Researcher: A lysine on a helix of ribonuclease P protein component 4, from a Candidatus Helarchaeota archaeon, sits amid polar side chains of the starting nanobody's CDR3 loop.

The target is: MANRIIKRKKFIKKIASEQIIVLFEQAKQIFKEDPGKSQRYTDMARAISKKCKARIPGQYKIQICRHCKSYLMPGKNCRIRIRSNKKRHMTITCFNCKKSTRYYY

The starting binder is: QVQLQESGGGLVQPGGSLRLSCAASGDIDSDFTMGWYRQAPGHQRELVAVKTSGGSTTYTESVKGRFTISRDNARKMVYLQMNSLKPEDTAVYYCNASVFVRDGGYLYWYDYWGQGTQVTVSS

Modelled complex:
């Protein structure tokens, strides 16, 4: 019983992870033509990630504003600045909500 | 600057196989995602396969088990092995690369596309 539940949860997470990637690629493809649809795909990917406890890959995490949840395209509706004062980090400024998020790497 | 060149398209019978290649030229020195998209006449361009910078792969449902994306970083190549081809796979196939480029203390996201290669599956 417990082993079947664990295997089922693993399978659901694998499927969810694949769908998250598809949705972010679709959001990227349609952003210029229909930013509203791009946002819808992003919201769906976030919902799947939350429901299935499937991680969003790091490259896509930086494409979501942590504050307003807008899909972010650097050079269009956000700016990414690299800084190296004490520790290397990037600062992402969302032009929709005007807030910034810092990521260390 | 990055340029992408697809090759390997052609005419093939149902059940046949093709291997698409995409050569990247220029300095690609950062983490990037590479993928294959396709577009049939009258349809939107759709994702076929993607390989993320972290190495994860995914495929659209209609090609799972038949298509395999792979990548040779040393040669700056990405491949799409297409087996058990069906008439509904007929489309122009595009290579795509998304890269971060550093300029003046800022990162810019650049999205590069090839010109496309025609794949036709018919008897």
């Amino acid at each position: 019983m417990a082993n079947r539940i664990i295997k089922r949860k693993k399978f659901i997470k694998k499927i969810a992870s694949e769908q998250i990637i598809v949705l972010f690629e679709q959001a990227k493809q349609i952003f210029k033509e229909d930013p509203g649809k791009s946002q819808r795909y992003t919201d769906m990917a976030r919902a799947i990630s939350k429901k299935c406890k499937a991680r969003i890959p790091g490259q896509y995490k930086i494409q979501i504003c942590r504050h307003c949840k807008s899909y972010l395209m650097p050079g269009k509706n956000c700016r990414i600045r690299i800084r190296s004062n004490k520790k290397r980090h990037m600062t992402i400024t969302c032009f929709n909500c005007k807030k910034s998020t810092r990521y260390y790497y | 600057q990055v340029q992408l060149q697809e090759s390997g398209g052609g005419l093939v019978q149902p059940g046949g196989s093709l291997r698409l290649s995409c050569a990247a030229s220029g300095d690609i020195d950062s983490d990037f995602t590479m993928g294959w998209y396709r577009q049939a006449p009258g349809h939107q361009r759709e994702l076929v396969a993607v390989k993320t910078s972290g190495g994860s792969t995914t495929y659209t449902e209609s090609v799972k088990g038949r298509f395999t994306i792979s990548r040779d970083n040393a040669r700056k190549m990405v491949y799409l092995q297409m087996n058990s081809l069906k008439p509904e796979d007929t489309a122009v196939y595009y290579c795509n690369a998304s890269v971060f480029v550093r300029d003046g203390g800022y990162l810019y996201w650049y999205d590069y596309w090839g010109q496309g290669t025609q794949v036709t599956v018919s008897s």

Numbering is sequential along each chain, without an antibody scheme. How should I read the outcomes?

Modeller: Every gain, loss or lack of change is computed rather than measured, as is every structure. Mutations are always in the binder, and each trial builds on and is compared with the best design so far.

Researcher: What about V50N with T52N? In CDR2, V50 rests against target E25, and T52 against I21 and Q59.

Modeller: Predicted affinity falls sharply, and no reliable pose emerges. Polar amides may suit these packed positions poorly, though neither mutation is tested alone.

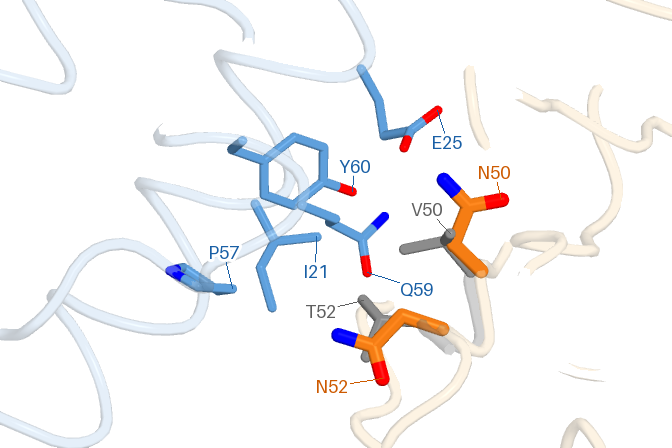
V50N and T52N overlaid on the earlier pose, with old side chains gray, new ones orange, and target residues including I21, E25 and Q59 blue. Dashes in these pictures mark polar contacts in a single prediction; the text goes by what most predictions agree on, which may be fewer bonds.

Researcher: And Y106A with L107I? Y106 lies against target R79 and R81. L107 touches target I80 and I82, sharing a backbone hydrogen bond with I80.

Modeller: The pair is expected to hurt, and the binder's placement becomes uncertain. Losing the aromatic ring or moving leucine's branch point could loosen packing on this target strand.

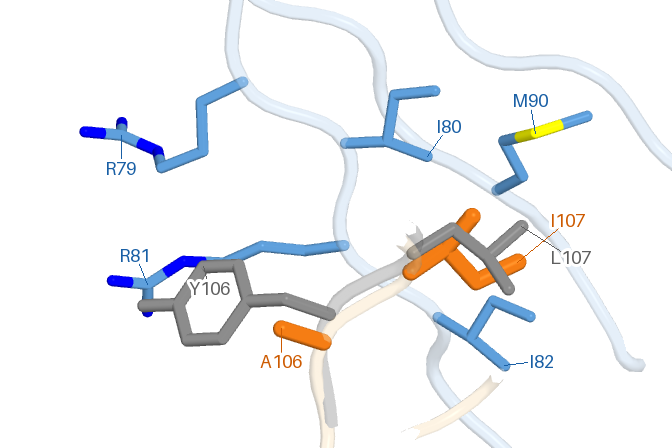
Y106A and L107I beside target R79, I80, R81 and I82.

Researcher: What of S53L with G105D? S53 grazes target Q59, while G105 hydrogen-bonds to target I82, backbone to backbone.

Modeller: They are predicted to stabilize the complex, and both carry forward. L53 packs against Q59 and forms a backbone hydrogen bond to it. D105 keeps the I82 bond and adds a salt bridge to target R81, while binder W109 gains contact with target K28. Either added packing or charge pairing could be responsible.

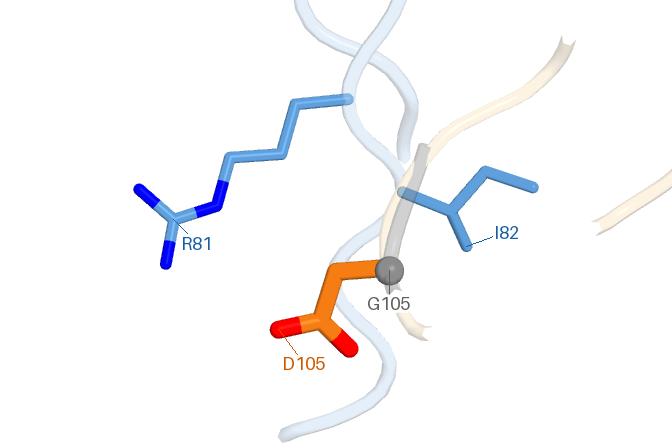
G105D beside target R81 and I82.

Researcher: How about S98Y with D105N? S98 hydrogen-bonds to target K28, and D105 holds R81 and I82.

Modeller: This is predicted to be strongly deleterious, with no dependable pose. Tyrosine may crowd K28, and asparagine lacks the charge for a salt bridge.

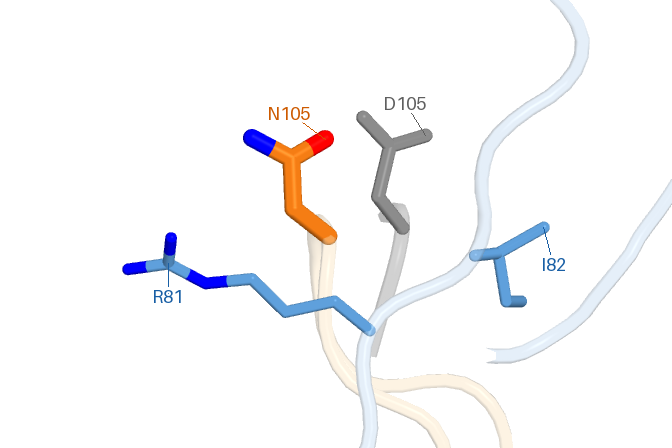
D105N beside target R81 and I82.

Researcher: And T58Y with D105Y? T58 sits against target E18 and I21, and D105 has those same strand contacts.

Modeller: Predicted affinity falls steeply, leaving the geometry unresolved. A ring at 58 may be too bulky for the helix surface, but the lost charge at 105 could also matter.

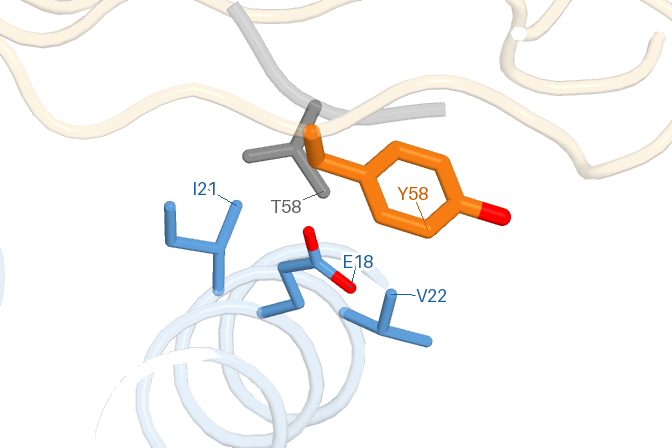
T58Y beside target E18, I21 and V22.

Researcher: What about F100H with W109Y? F100 touches target I62, and W109 touches target K28, M73 and P74.

Modeller: They are predicted to destabilize the complex greatly. The new contacts are uncertain, but smaller, more polar rings plausibly cover this largely hydrophobic patch less well.

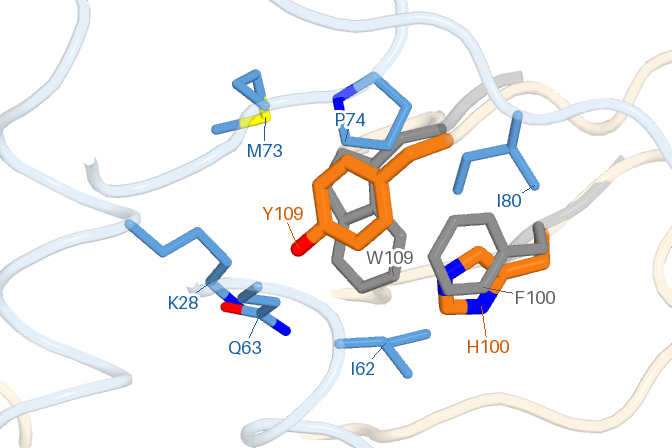
F100H and W109Y near target K28, I62, M73 and P74.

Researcher: And D111Y alone? D111 forms a salt bridge with target K28.

Modeller: It is expected to hurt badly. The binder adopts a different pose, where Y111 merely brushes target I12. That suggests the salt bridge helps position CDR3.

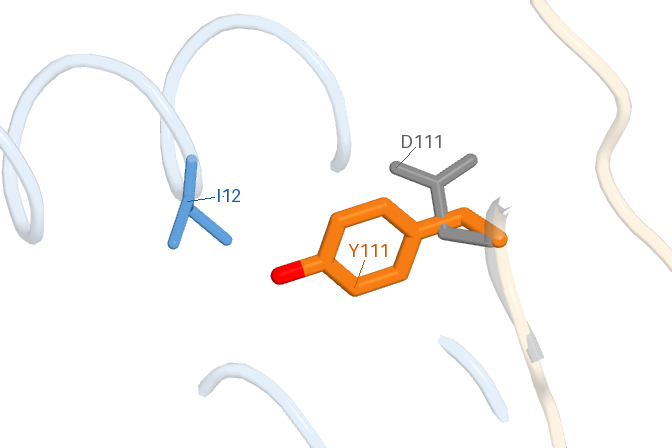
D111Y near target I12, with the old binder overlaid on the new pose.

Researcher: What does T58A do, where threonine meets target E18 and I21?

Modeller: Predicted affinity rises, and A58 joins the best design so far. Alanine touches the same residues, so the contacts do not explain the gain. A small side chain may simply fit more easily.

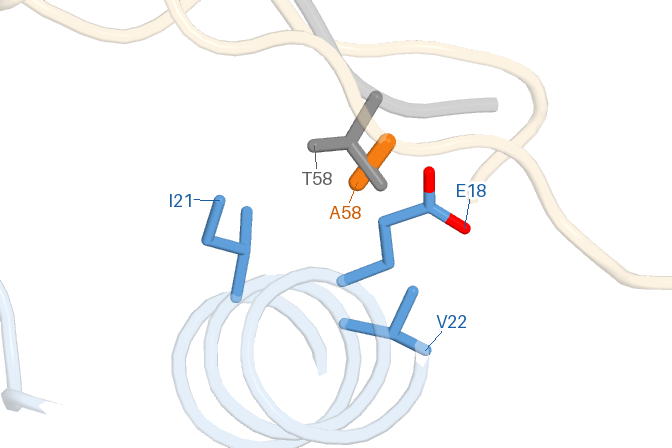
T58A beside target E18, I21 and V22.

Researcher: How about R102K with L107R? R102 touches target I82 near the like-charged R88, and L107 lies on I80 and I82.

Modeller: The pair is predicted to be deleterious. K102 has no lasting contact, while R107 retains leucine's contacts but brings positive charge near R88. Binder F100 and Y108 gain packing on target M90 and P74 respectively, and W109 leaves K28. Repulsion or lost packing may outweigh the gains.

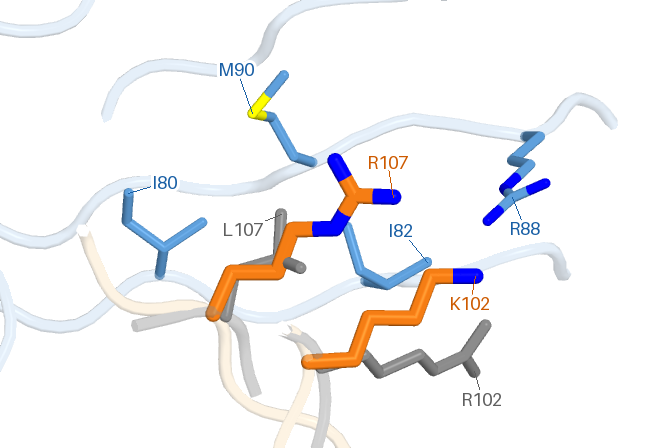
R102K and L107R near target I80, I82, R88 and M90.

Researcher: And L107T alone, replacing that leucine on target I80 and I82?

Modeller: Predicted affinity falls. T107 still touches I82 but loses both packing and the backbone bond with I80. Binder R102 and D105 lose their I82 contacts and W109 leaves K28, although F100 reaches M90. Threonine may be too short to keep the loop seated.

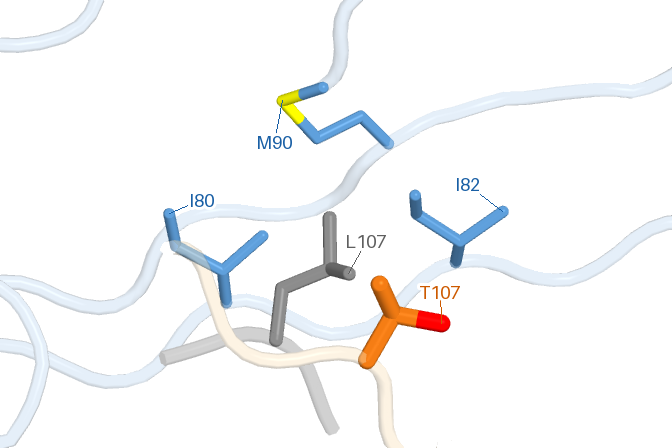
L107T beside target I80, I82 and M90.

Researcher: What about Y108H with D111G? Y108 rests on target G75, while D111 packs and pairs charges with target K28.

Modeller: They are predicted to destabilize the complex severely, and no trustworthy pose results. Losing the salt bridge is a likely cause, consistent with D111Y, though histidine may contribute.

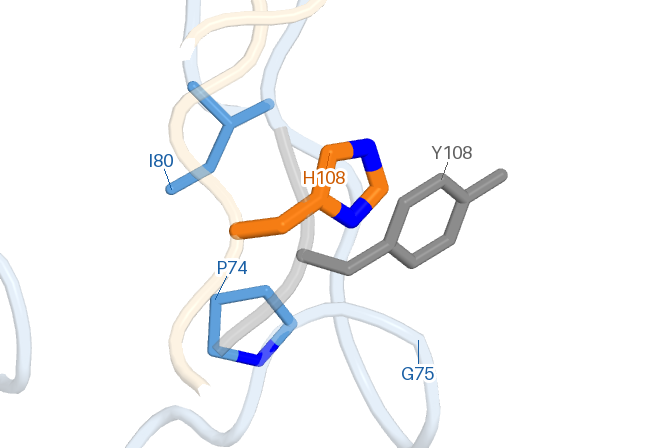
Y108H overlaid on the earlier pose, near target P74, G75 and I80.

Researcher: And Y108S alone, at that contact with target G75?

Modeller: It is predicted to be neutral, and tyrosine stays. S108 makes no persistent contact, while binder W113 picks up target Q29. The ring seems dispensable, or its loss is offset.

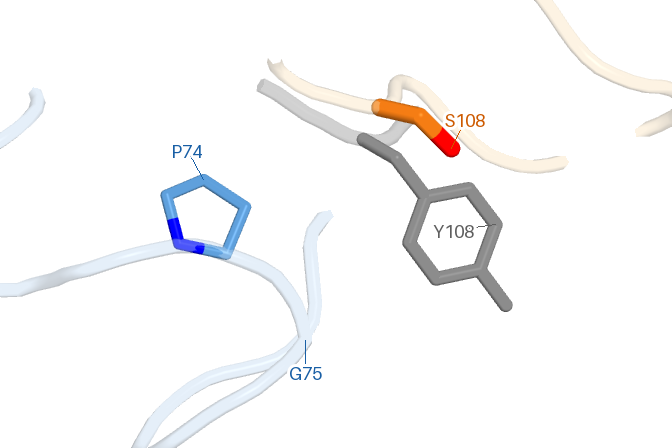
Y108S near target P74 and G75.

Researcher: What about L107E, again replacing the leucine against target I80 and I82?

Modeller: Predicted affinity falls a long way. E107 keeps only the I82 contact. Binder F100, Y108 and W109 lose target I62, G75 and K28 respectively, despite new contacts elsewhere with target E33, Q29 and M90. Burying a carboxylate among isoleucines is probably costly.

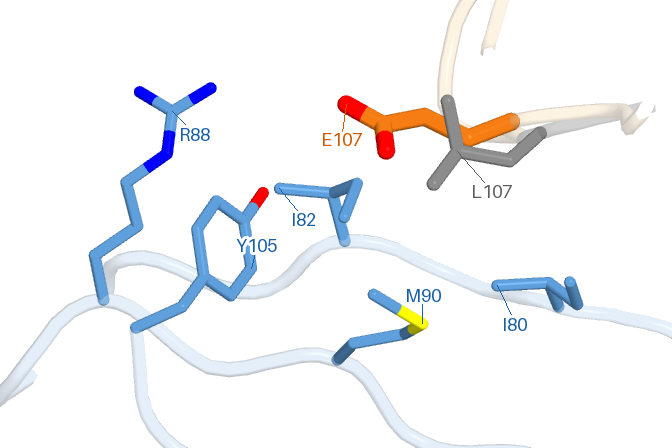
L107E near target I80, I82, R88 and M90.

Researcher: And F32L with F100L? F32, in CDR1, has no stable target contact, while F100 lies against target I62 and I80.

Modeller: Together they are predicted to be beneficial, and both carry forward. L32 stays clear of the target, and L100 only skims I62 and I80. Binder Y108 gains target P74, and W109 trades K28 for Q63. The loop may settle better, but neither mutation can be credited separately.

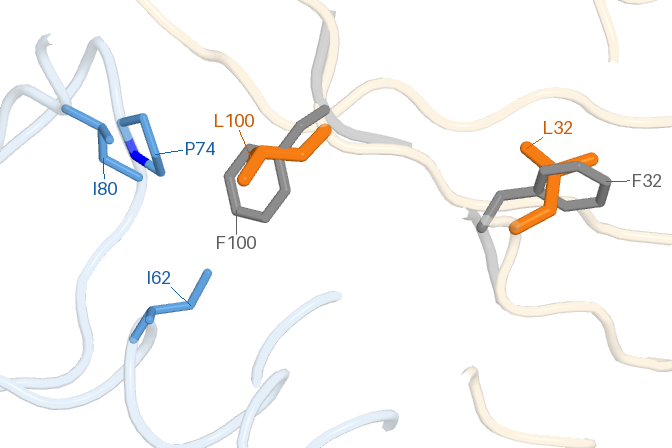
F32L and F100L, with target I62, P74 and I80.

Researcher: How about T33Y with T57Y? T33 hydrogen-bonds to target Q59, and T57 lightly touches target E18 and I21.

Modeller: They are expected to hurt. Y33 packs against target Y60 and hydrogen-bonds to Q63, while Y57 only grazes K14, E18 and I21. Other binder residues gain contacts with E25 and Q59, but T52 loses I21 and L53 loses Q59. The added bulk may displace CDR2.

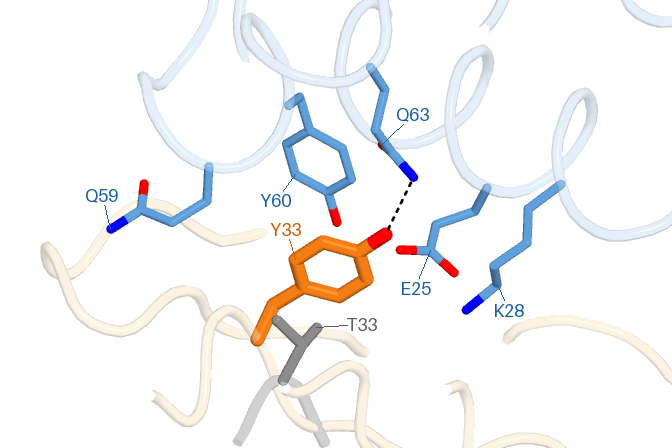
T33Y near target Q59, Y60 and Q63.

Researcher: And Y59I? The binder's Y59 just brushes target V22.

Modeller: Predicted affinity falls. I59 makes no sustained contact, but losing so faint a touch hardly explains the result.

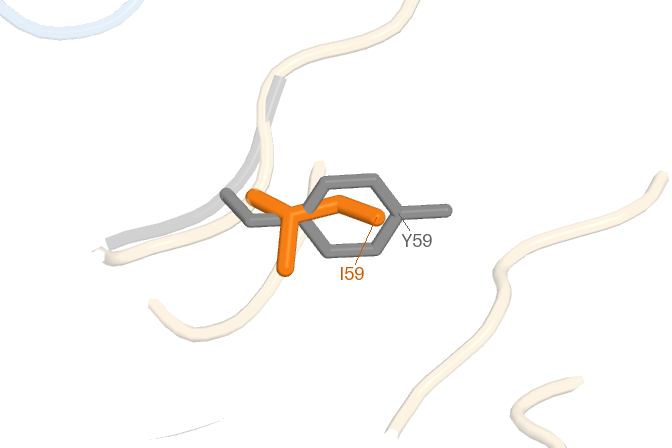
Y59I, with no target residue close enough to draw.

Researcher: What of L107Y with W109S? L107 holds target I80 and I82, and W109 now rests on target Q63 and P74.

Modeller: The pair is predicted to destabilize the complex. Y107 preserves leucine's contacts. S109 touches P74 and adds a backbone bond to it, but loses Q63. Binder L100 gains P74 as Y108 loses it. The new bond may not repay the loss of tryptophan's broad surface, or tyrosine may fit less well.

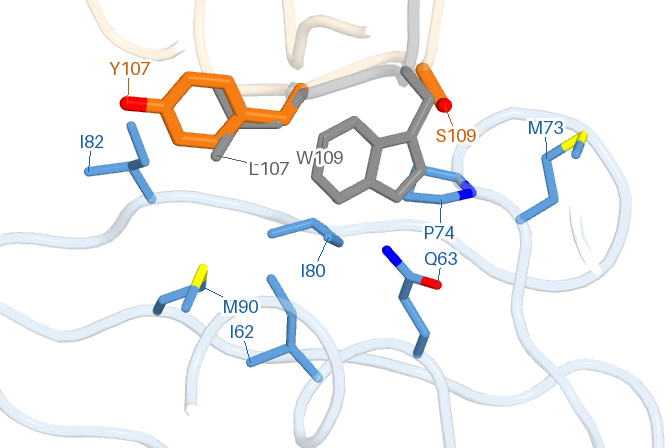
L107Y and W109S near target Q63, P74, I80 and I82.

Researcher: Which design is best overall?

Modeller: The one carrying F32L, S53L, T58A, F100L and G105D. Its predicted affinity is far above the start's, and its interface is modelled confidently.

Its sequence is: QVQLQESGGGLVQPGGSLRLSCAASGDIDSDLTMGWYRQAPGHQRELVAVKTLGGSTAYTESVKGRFTISRDNARKMVYLQMNSLKPEDTAVYYCNASVLVRDGDYLYWYDYWGQGTQVTVSS

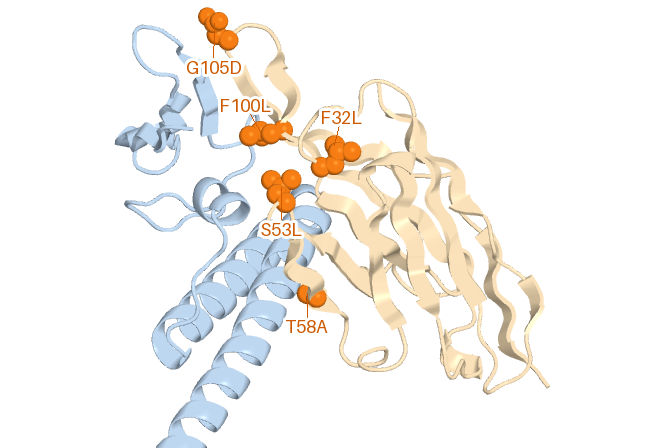
The final complex, with the target pale blue, the binder pale orange and side chains that differ from the start as orange spheres.

Researcher: What does this target want from a binder?

Modeller: The predictions favor a CDR3 whose backbone at 105 and 107 pairs with target I82 and I80, with leucine at 107 covering both isoleucines. They favor keeping binder D111 and S98 as acidic and small polar partners for target K28, Y106 against target R79 and R81, and W109 against target Q63 and P74. Aspartate at 105 and leucines at 32, 53 and 100 are supported only through paired mutations, and the salt bridge to R81 is absent from the final model.

Along the helices, they favor compact binder side chains: alanine at 58 against target E18 and I21, V50 on E25, T52 on I21 and T33 bonding to Q59. They disfavor charged or short polar residues at 107 and loss of the acid at 111. Paired trials also caution against bulky rings at 33, 58 and 98, and more polar replacements at 50, 52, 100 and 109.